# Reshaping a nanobody's CDR3 against an archaeal nucleotidyltransferase domain

The starting design is a 124-residue nanobody that meets its target, a nucleotidyltransferase domain-containing protein from Methanosarcinales, through its CDR3 loop.

Target: MPEPPAPMQDKSVKTTELEPLPKGWEVVMYLKKVIRSLEIEAYKIFIFGSRARGESTVRSDYDFLILIKEKIDFEKKREVIRAVRRRMSERLIPVDMFIISTEEFEKYRTIVGNIVYSASREGIEI

Starting nanobody: QVQLVESGGGLVQAGGSLRLSCAASRRDDSIKNVAWFRQAPGKEREFVAKITTSSGSTTYGDSVKGRFTISRDKGKNTVYLQMDSLKPEDTAVYYCAASEFDGVITNSEFYQYWGQGTQVTVSS

Structure prediction before any mutation:
């Protein structure tokens, strides 16, 4: 079995500059591409949490809320989330993801402590 | 592809004022937010102010609130940063940035387009 080459040979002196993490907007564009490839009817997508608040570190997760028009069952939701997380992890992008319907969004957006409340107040719509 | 060009930087005495301009190469209706960031030598890039292109809504960093004013011209191709009551701590390179994303965005990683920067130096 071929061993992958050691990509950081002779480049150790600039290791801190060799593999910059993707910028937030690049992560967003990739997420949108992944969502489209799964044929999910996303109505709106929000980023919330520390990244949206500007309080993140380079290792912070990206918190996404996916708004869909019609509720889907629990098993389908879990399948979609798993597929997205797998695709994002292939790029070393740690994500937390939540999928809710527009009906659930309206119901929960005023409830303090709910993730929908957080996303509705601080969310970046992408 | 929109290009951003800052101008108006320079040397000013503490307590003085400067007005920075950020000219866009063309009108781009996909831009939802325009912001100013600054970076002093050896420090992290800091959010200064932003304006939402559709509503004109503004947000300011805590360190500049009450002293700086971000605004936009009627043609909507130029964004200004009026800086009053300048302090030596305001010394930095000021960058104009633009984002296609909507919302209150203070994190620089969500801005796609950046100018080259303009130096502001406040002497004591």
């Amino acid at each position: 079995m071929p061993e992958p080459p050691a990509p950081m040979q002779d480049k150790s002196v600039k290791t801190t500059e060799l593999e910059p993490l993707p910028k937030g907007w690049e992560v967003v564009m990739y997420l949108k591409k992944v969502i489209r490839s799964l044929e999910i009817e996303a109505y709106k997508i929000f980023i919330f949490g520390s990244r949206a608040r500007g309080e993140s570190t380079v290792r912070s997760d990206y918190d996404f809320l996916i708004l869909i028009k019609e509720k889907i069952d629990f098993e389908k939701k879990r399948e979609v989330i798993r597929a997205v997380r797998r695709r994002m992890s292939e790029r070393l992008i740690p994500v937390d993801m939540f999928i809710i319907s527009t009906e659930e969004f309206e119901k929960y957006r005023t409830i303090v402590g709910n993730i929908v409340y957080s996303a509705s107040r601080e969310g970046i719509e992408i | 592809q929109v290009q951003l060009v800052e101008s108006g930087g320079g040397l000013v005495q503490a307590g003085g004022s400067l007005r920075l301009s950020c000219a866009a190469s063309r009108r781009d209706d996909s831009i939802k937010n325009v912001a100013w960031f600054r970076q002093a030598p050896g420090k992290e890039r800091e959010f200064v102010a932003k304006i939402t292109t559709s509503s004109g809504s503004t947000t300011y960093g805590d360190s500049v609130k009450g002293r700086f004013t971000i605004s936009r011209d009627k043609g909507k191709n130029t964004v200004y940063l009026q800086m009053d009551s300048l302090k030596p701590e305001d010394t930095a390179v000021y960058y104009c940035a633009a984002s296609e994303f909507d919302g209150v965005i203070t994190n620089s990683e969500f801005y796609q387009y950046w100018g080259q920067g303009t130096q502001v130096t406040v002497s004591s």

Numbering runs sequentially along each chain, without an antibody scheme. The binder's Phe101, Ile105 and Phe110 cover a largely hydrophobic patch that includes the target's Trp25, Val28, Ile47, Ile124 and Ile126. Binder Asp102, Asn107 and Glu109 add hydrogen bonds, and Gln112 rests against target Trp25.

All structures and effects here are computed predictions, judged at the interface rather than measured. Each mutant is compared with the parent sequence, meaning the best design up to that point.

## 1. Tyr111 to Phe

Q: Is the Tyr111 to Phe mutant predicted to bind more strongly?

A: No, it appears to bind more weakly. Either ring only grazes the target's Trp25, so local contacts hardly explain the drop. Elsewhere, binder Phe101 loses touch with target Ile124, which hints at an indirect effect of removing the hydroxyl.

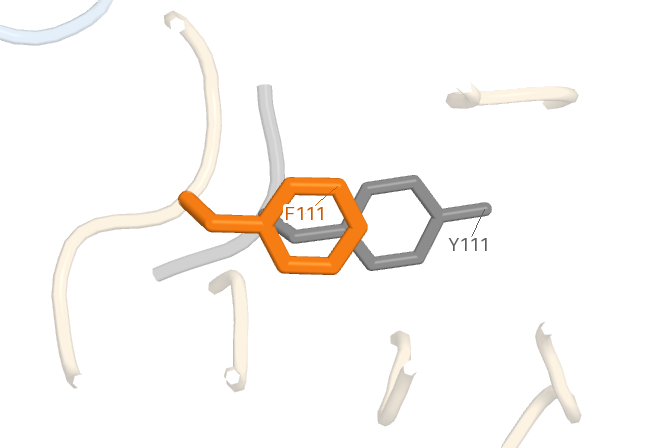
Tyr111 to Phe, with the old side chain gray and the new one orange; target residues, blue in these close-ups, are too distant to appear. In every panel, a dashed line is a polar contact in that particular model; the text follows the consensus of the predictions, so the two can differ.

## 2. Phe101 to Val

Q: Does changing Phe101 to Val make this a weaker binder in the model?

A: Not weaker, just about equivalent. Valine keeps the target's Trp25 and Val28 but no longer reaches Ile124 or Ile126. Binder Asp102, Ile105 and Asn107 also shed contacts, so the tolerance is surprising. The parent sequence keeps Phe101.

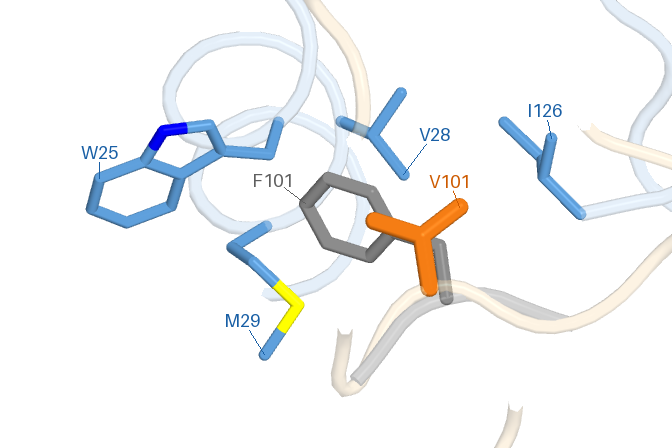
Phe101 to Val, with target Trp25, Val28, Met29 and Ile126.

## 3. Asn107 to Gly

Q: In which direction does Asn107 to Gly push predicted binding?

A: Sharply downward, and the binder can no longer be placed reliably. Asparagine hydrogen-bonds to the backbone of target Arg51 and lies against Gly54. Glycine has no side chain for either job and may also loosen the loop.

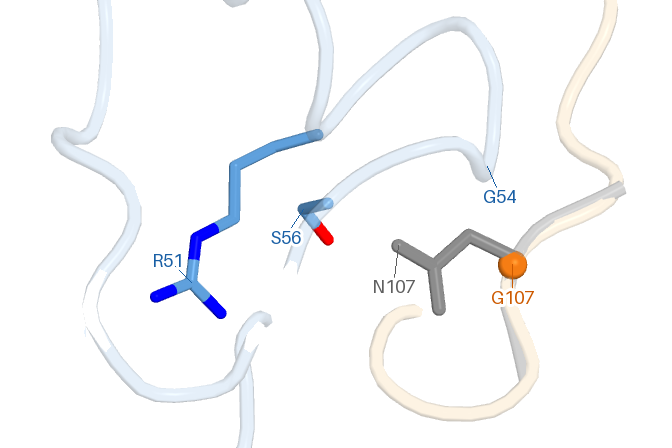
Asn107 to Gly, overlaid on the parent's pose, with target Arg51, Gly54 and Ser56.

## 4. Thr106 to Asp

Q: Is the Thr106 to Asp mutant expected to bind more tightly?

A: No, it appears far weaker, with no dependable docking. Threonine only brushes the target's Arg53, so contacts leave this unexplained. Its branched side chain might help shape the loop, a role that a nearby opposite charge would not replace.

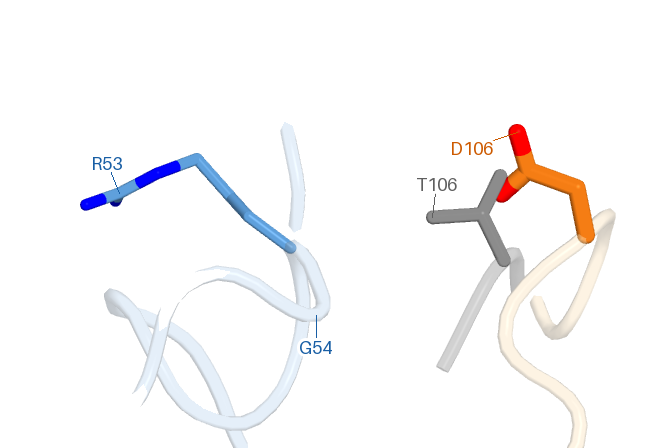
Thr106 to Asp, with target Arg53 and Gly54.

## 5. Glu109 to Ala

Q: Does Glu109 to Ala weaken predicted binding?

A: No, it comes out much the same. Alanine gives up the salt bridge to target Arg51 and the packing against Gly24, yet keeps the backbone hydrogen bonds to Gly24 and Trp25. The salt bridge therefore seems dispensable. With no gain, Glu109 stays for now.

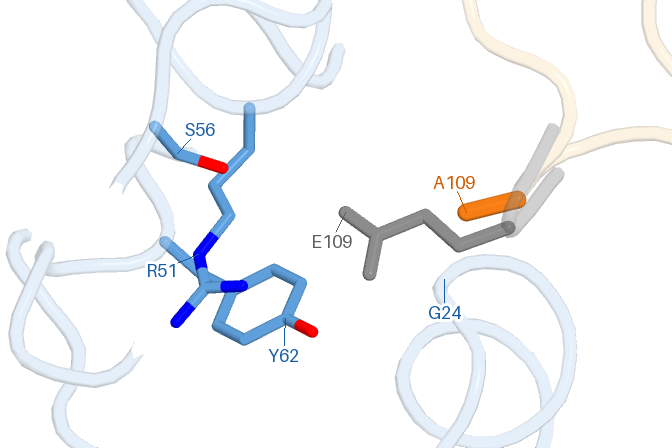
Glu109 to Ala, with target Gly24, Arg51, Ser56 and Tyr62.

## 6. Gly103 to Ser

Q: Which way does Gly103 to Ser move modelled binding?

A: Steeply downward, leaving the binder's position uncertain. Glycine makes only glancing contact with the target's Gly123. The loop may need a backbone bend that glycine adopts easily, or there may be no room for a side chain.

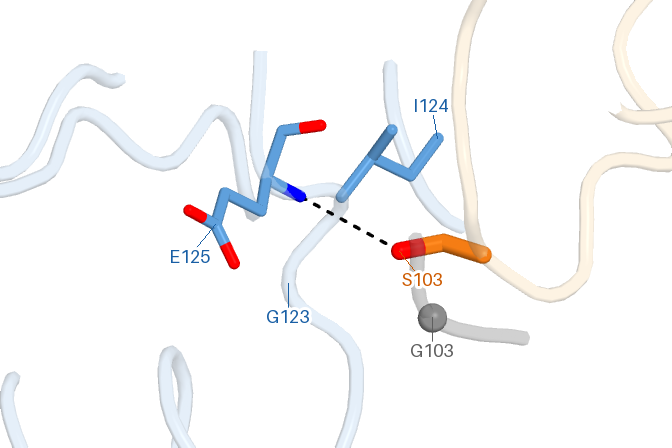
Gly103 to Ser, with target Gly123, Ile124 and Glu125.

## 7. Gly103 to Val, Asn107 to Pro and Glu109 to Asp

Q: Is a mutant combining Gly103 to Val, Asn107 to Pro and Glu109 to Asp predicted to bind more strongly?

A: No, it looks much weaker, and no trustworthy complex emerges. Valine adds bulk near the target's Gly123, proline cannot donate asparagine's hydrogen bond to Arg51, and aspartate shortens the acid that pairs with Arg51. No single change can be blamed, although positions 103 and 107 have each already proved sensitive.

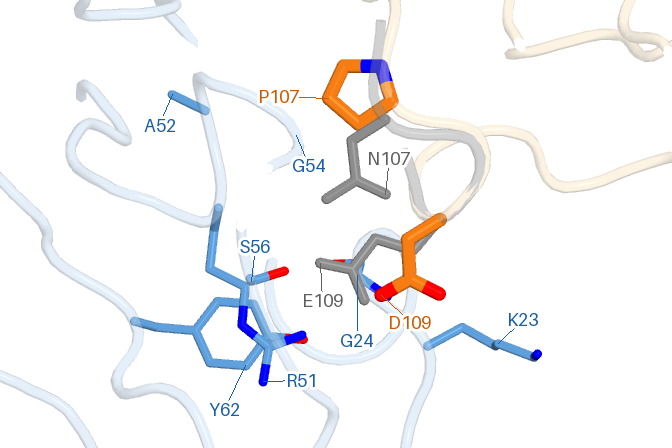
Asn107 to Pro and Glu109 to Asp, with target residues including Gly24, Arg51 and Gly54.

## 8. Ile105 to Ala

Q: Does Ile105 to Ala leave a weaker binder in the prediction?

A: Yes, a far weaker one, with no settled place on the target. Isoleucine leans against the target's Ile124, and alanine's lone methyl probably covers too little of that hydrophobic surface.

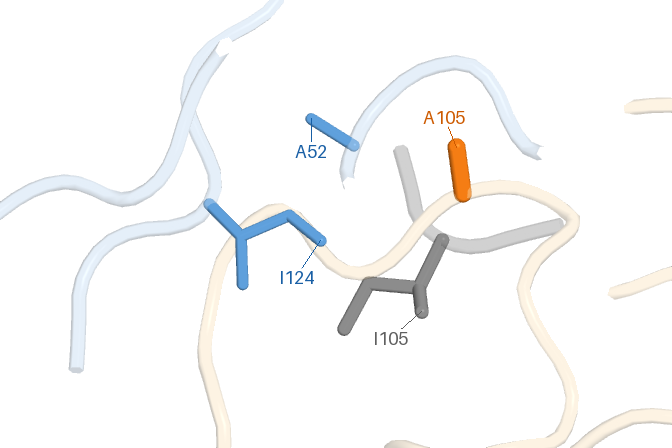
Ile105 to Ala, overlaid on the parent's pose, with target Ala52 and Ile124.

## 9. Asp102 to Val, Asn107 to Gln and Glu109 to Gln

Q: In which direction do Asp102 to Val, Asn107 to Gln and Glu109 to Gln together push predicted binding?

A: Upward, and this becomes the parent sequence. The pose shifts, with Val102 retaining the backbone hydrogen bond to target Glu125 while removing a negative charge near that acid. The longer Gln107 bonds to the backbone of target Ala52 as well as Arg51. Gln109 trades the Arg51 salt bridge for a hydrogen bond. Any of these could contribute, so the credit is shared.

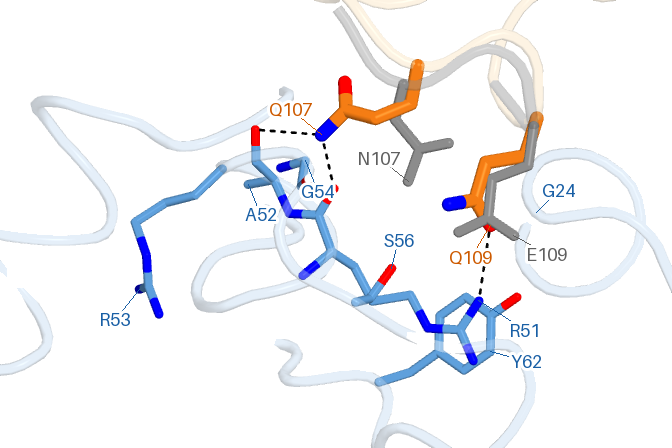
Asn107 to Gln and Glu109 to Gln, with target residues including Gly24, Arg51, Ala52 and Gly54.

## 10. Gln112 to Lys

Q: Is the Gln112 to Lys mutant predicted to bind more strongly?

A: Yes, it appears to, and Lys112 is carried forward. Both residues rest against the target's Trp25, and the pose shifts again. Lysine's long chain and positive charge can suit an aromatic face, though the contacts alone do not reveal the cause.

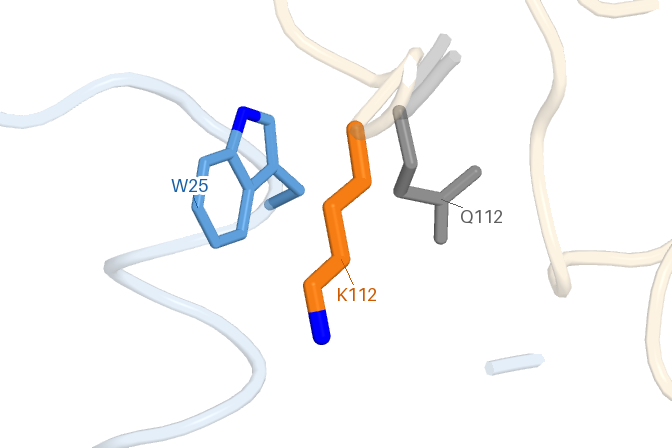
Gln112 to Lys, with target Trp25.

## 11. Phe110 to Tyr

Q: Does Phe110 to Tyr cost any modelled binding strength?

A: No, the two are roughly equivalent, and Phe110 stays. Tyrosine still nestles against the target's Gly24, Ile47 and Ile124, but exchanges packing with Arg51 and Tyr62 for a hydrogen bond to the Arg51 backbone. Binder Gln109 meanwhile loses its bond to Arg51 and gains one to the Gly24 backbone. These trades seem to cancel.

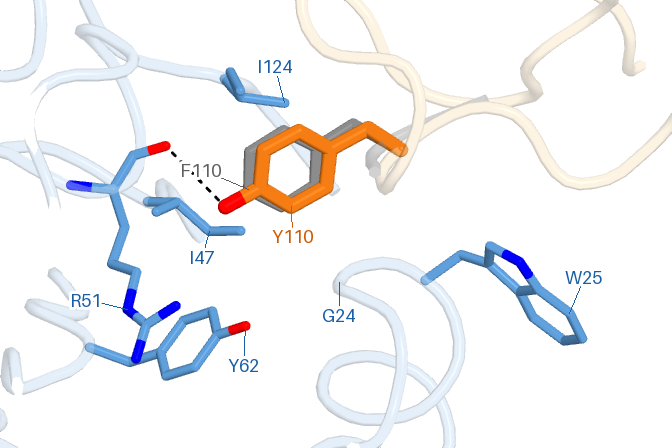
Phe110 to Tyr, with target residues including Gly24, Ile47, Arg51, Tyr62 and Ile124.

## 12. Phe110 to Ala

Q: Where does Phe110 to Ala send predicted binding?

A: A long way down, with no convincing docked arrangement. The ring fills the space among the target's Gly24, Ile47, Arg51, Tyr62 and Ile124. Since tyrosine is tolerated and alanine is not, aromatic bulk is probably what this pocket needs.

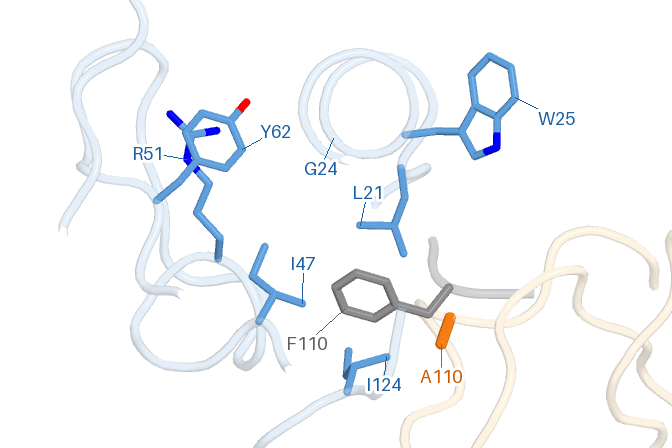
Phe110 to Ala, with target residues including Ile47, Arg51, Tyr62 and Ile124.

## 13. Val102 to Gly, Gln109 to Glu and Tyr111 to Phe

Q: Are Val102 to Gly, Gln109 to Glu and Tyr111 to Phe together expected to strengthen binding?

A: No, the mutant appears much weaker. Gly102 keeps the backbone bond to target Glu125, and Phe111 still skims Trp25. Glu109 restores the Arg51 salt bridge but drops glutamine's hydrogen bond to Tyr62. The pose shifts, and binder Phe110 loses contact with Arg51. Phe111 was unfavorable alone and glycine may slacken the loop, but their shares cannot be separated.

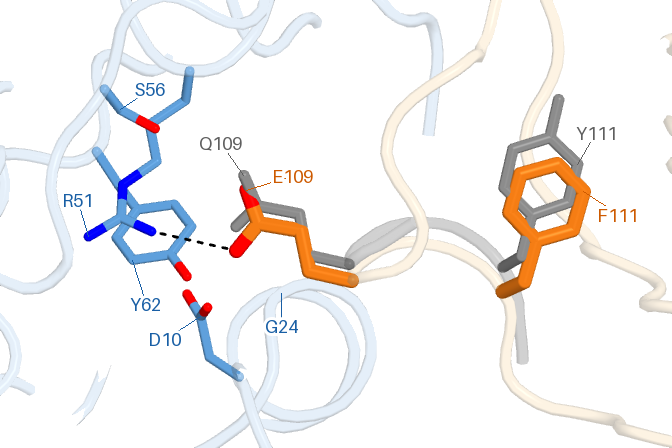
Gln109 to Glu and Tyr111 to Phe, with target residues including Gly24, Arg51 and Tyr62.

## 14. Phe101 to Leu, Gly103 to Ala and Tyr111 to Ser

Q: Do Phe101 to Leu, Gly103 to Ala and Tyr111 to Ser make for a weaker binder in the model?

A: Yes, much weaker, and its placement is unreliable. The changes remove the ring spanning the target's Trp25, Val28, Ile124 and Ile126, add a methyl near Gly123, and remove another ring near Trp25. The serine mutant at 103 makes Ala103 a suspect, though it is not tested alone.

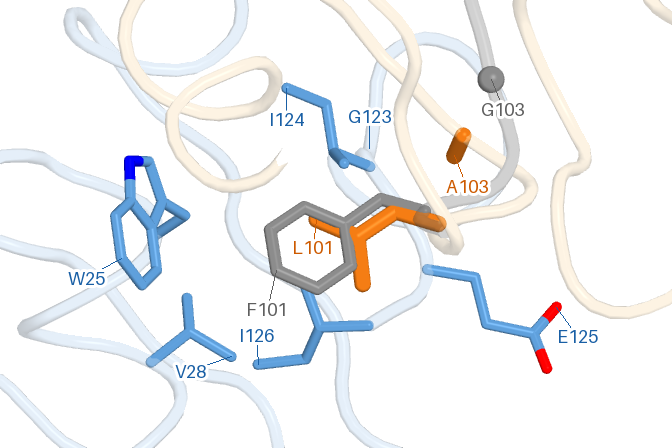
Phe101 to Leu and Gly103 to Ala, overlaid on the parent's pose, with target residues including Trp25, Val28 and Gly123.

## 15. Gln109 to Asp

Q: In which direction does Gln109 to Asp push predicted binding?

A: Upward, so Asp109 joins the parent sequence. It keeps the backbone bonds to the target's Gly24 and Trp25 but gives up glutamine's hydrogen bonds to Arg51 and Tyr62. Instead it touches Lys23, and its side chain bonds to the Gly24 backbone. A short acid seems well suited to capping the start of this target helix. The result also suggests that Asp109 was not the main problem in mutant 7.

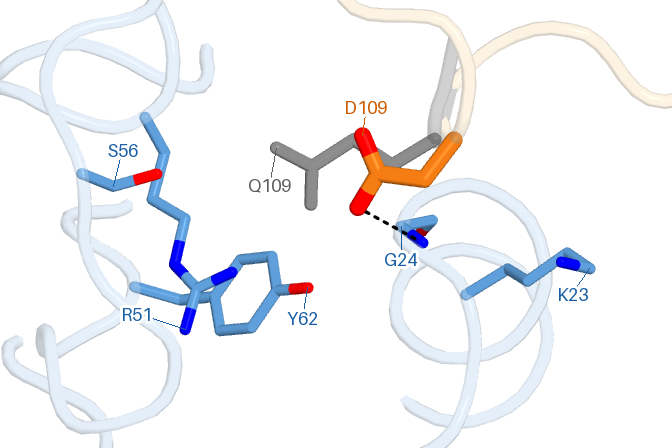
Gln109 to Asp, with target residues including Lys23, Gly24, Arg51 and Tyr62.

## 16. Ile105 to Pro

Q: Is the Ile105 to Pro mutant predicted to bind more strongly?

A: Yes, it appears stronger, and the change is kept. Proline contacts the target's Ile47 as well as Ile124. As the pose shifts, binder Phe101 and Phe110 leave Ile124, and Phe101 gains Met29. Binder Val102 swaps its backbone bond to Glu125 for packing against Glu125 and Ile126. Proline offers more hydrophobic surface than alanine and may also stiffen the loop in a useful shape.

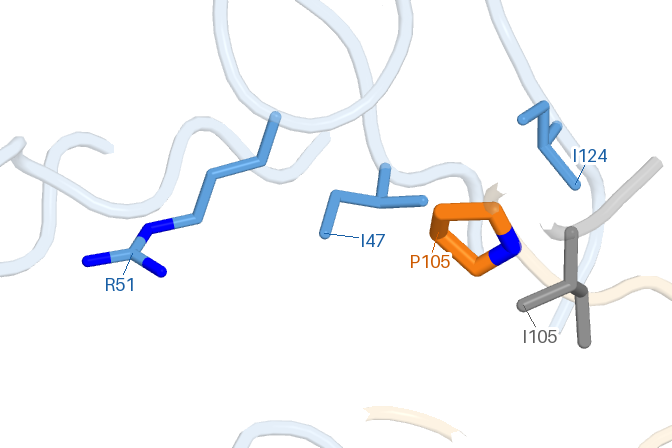
Ile105 to Pro, with the parent overlaid on the new pose, beside target Ile47, Arg51 and Ile124.

## What this target wants

The best design carries Val102, Pro105, Gln107, Asp109 and Lys112. It is predicted to bind far better than the start, with a confidently modelled interface.

Final nanobody: QVQLVESGGGLVQAGGSLRLSCAASRRDDSIKNVAWFRQAPGKEREFVAKITTSSGSTTYGDSVKGRFTISRDKGKNTVYLQMDSLKPEDTAVYYCAASEFVGVPTQSDFYKYWGQGTQVTVSS

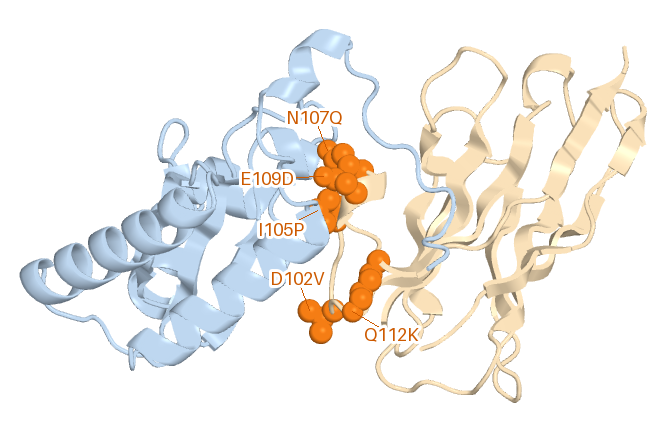
The final complex, with the target pale blue, the binder pale orange and the changed side chains as orange spheres.

The predictions favor a hydrophobic center: an aromatic ring at binder position 110 against target Ile47, Arg51 and Tyr62, proline at 105 against Ile47 and Ile124, and a nonpolar residue at 101 over Trp25 and Val28.

Around it, they favor hydrogen bonds to the target's backbone: an amide side chain at 107 for Arg51, aspartate at 109 for Gly24, and glycine at 103, whose backbone bonds to Glu125 in the final design. Lysine suits 112 beside Trp25, and valine fits at 102, though it is never tested alone.

They argue against alanine at 105 or 110, glycine at 107, and a side chain at 103, while a salt bridge to Arg51 appears unnecessary. Thr106 and Tyr111 also seem best left alone, despite how little of the target they touch.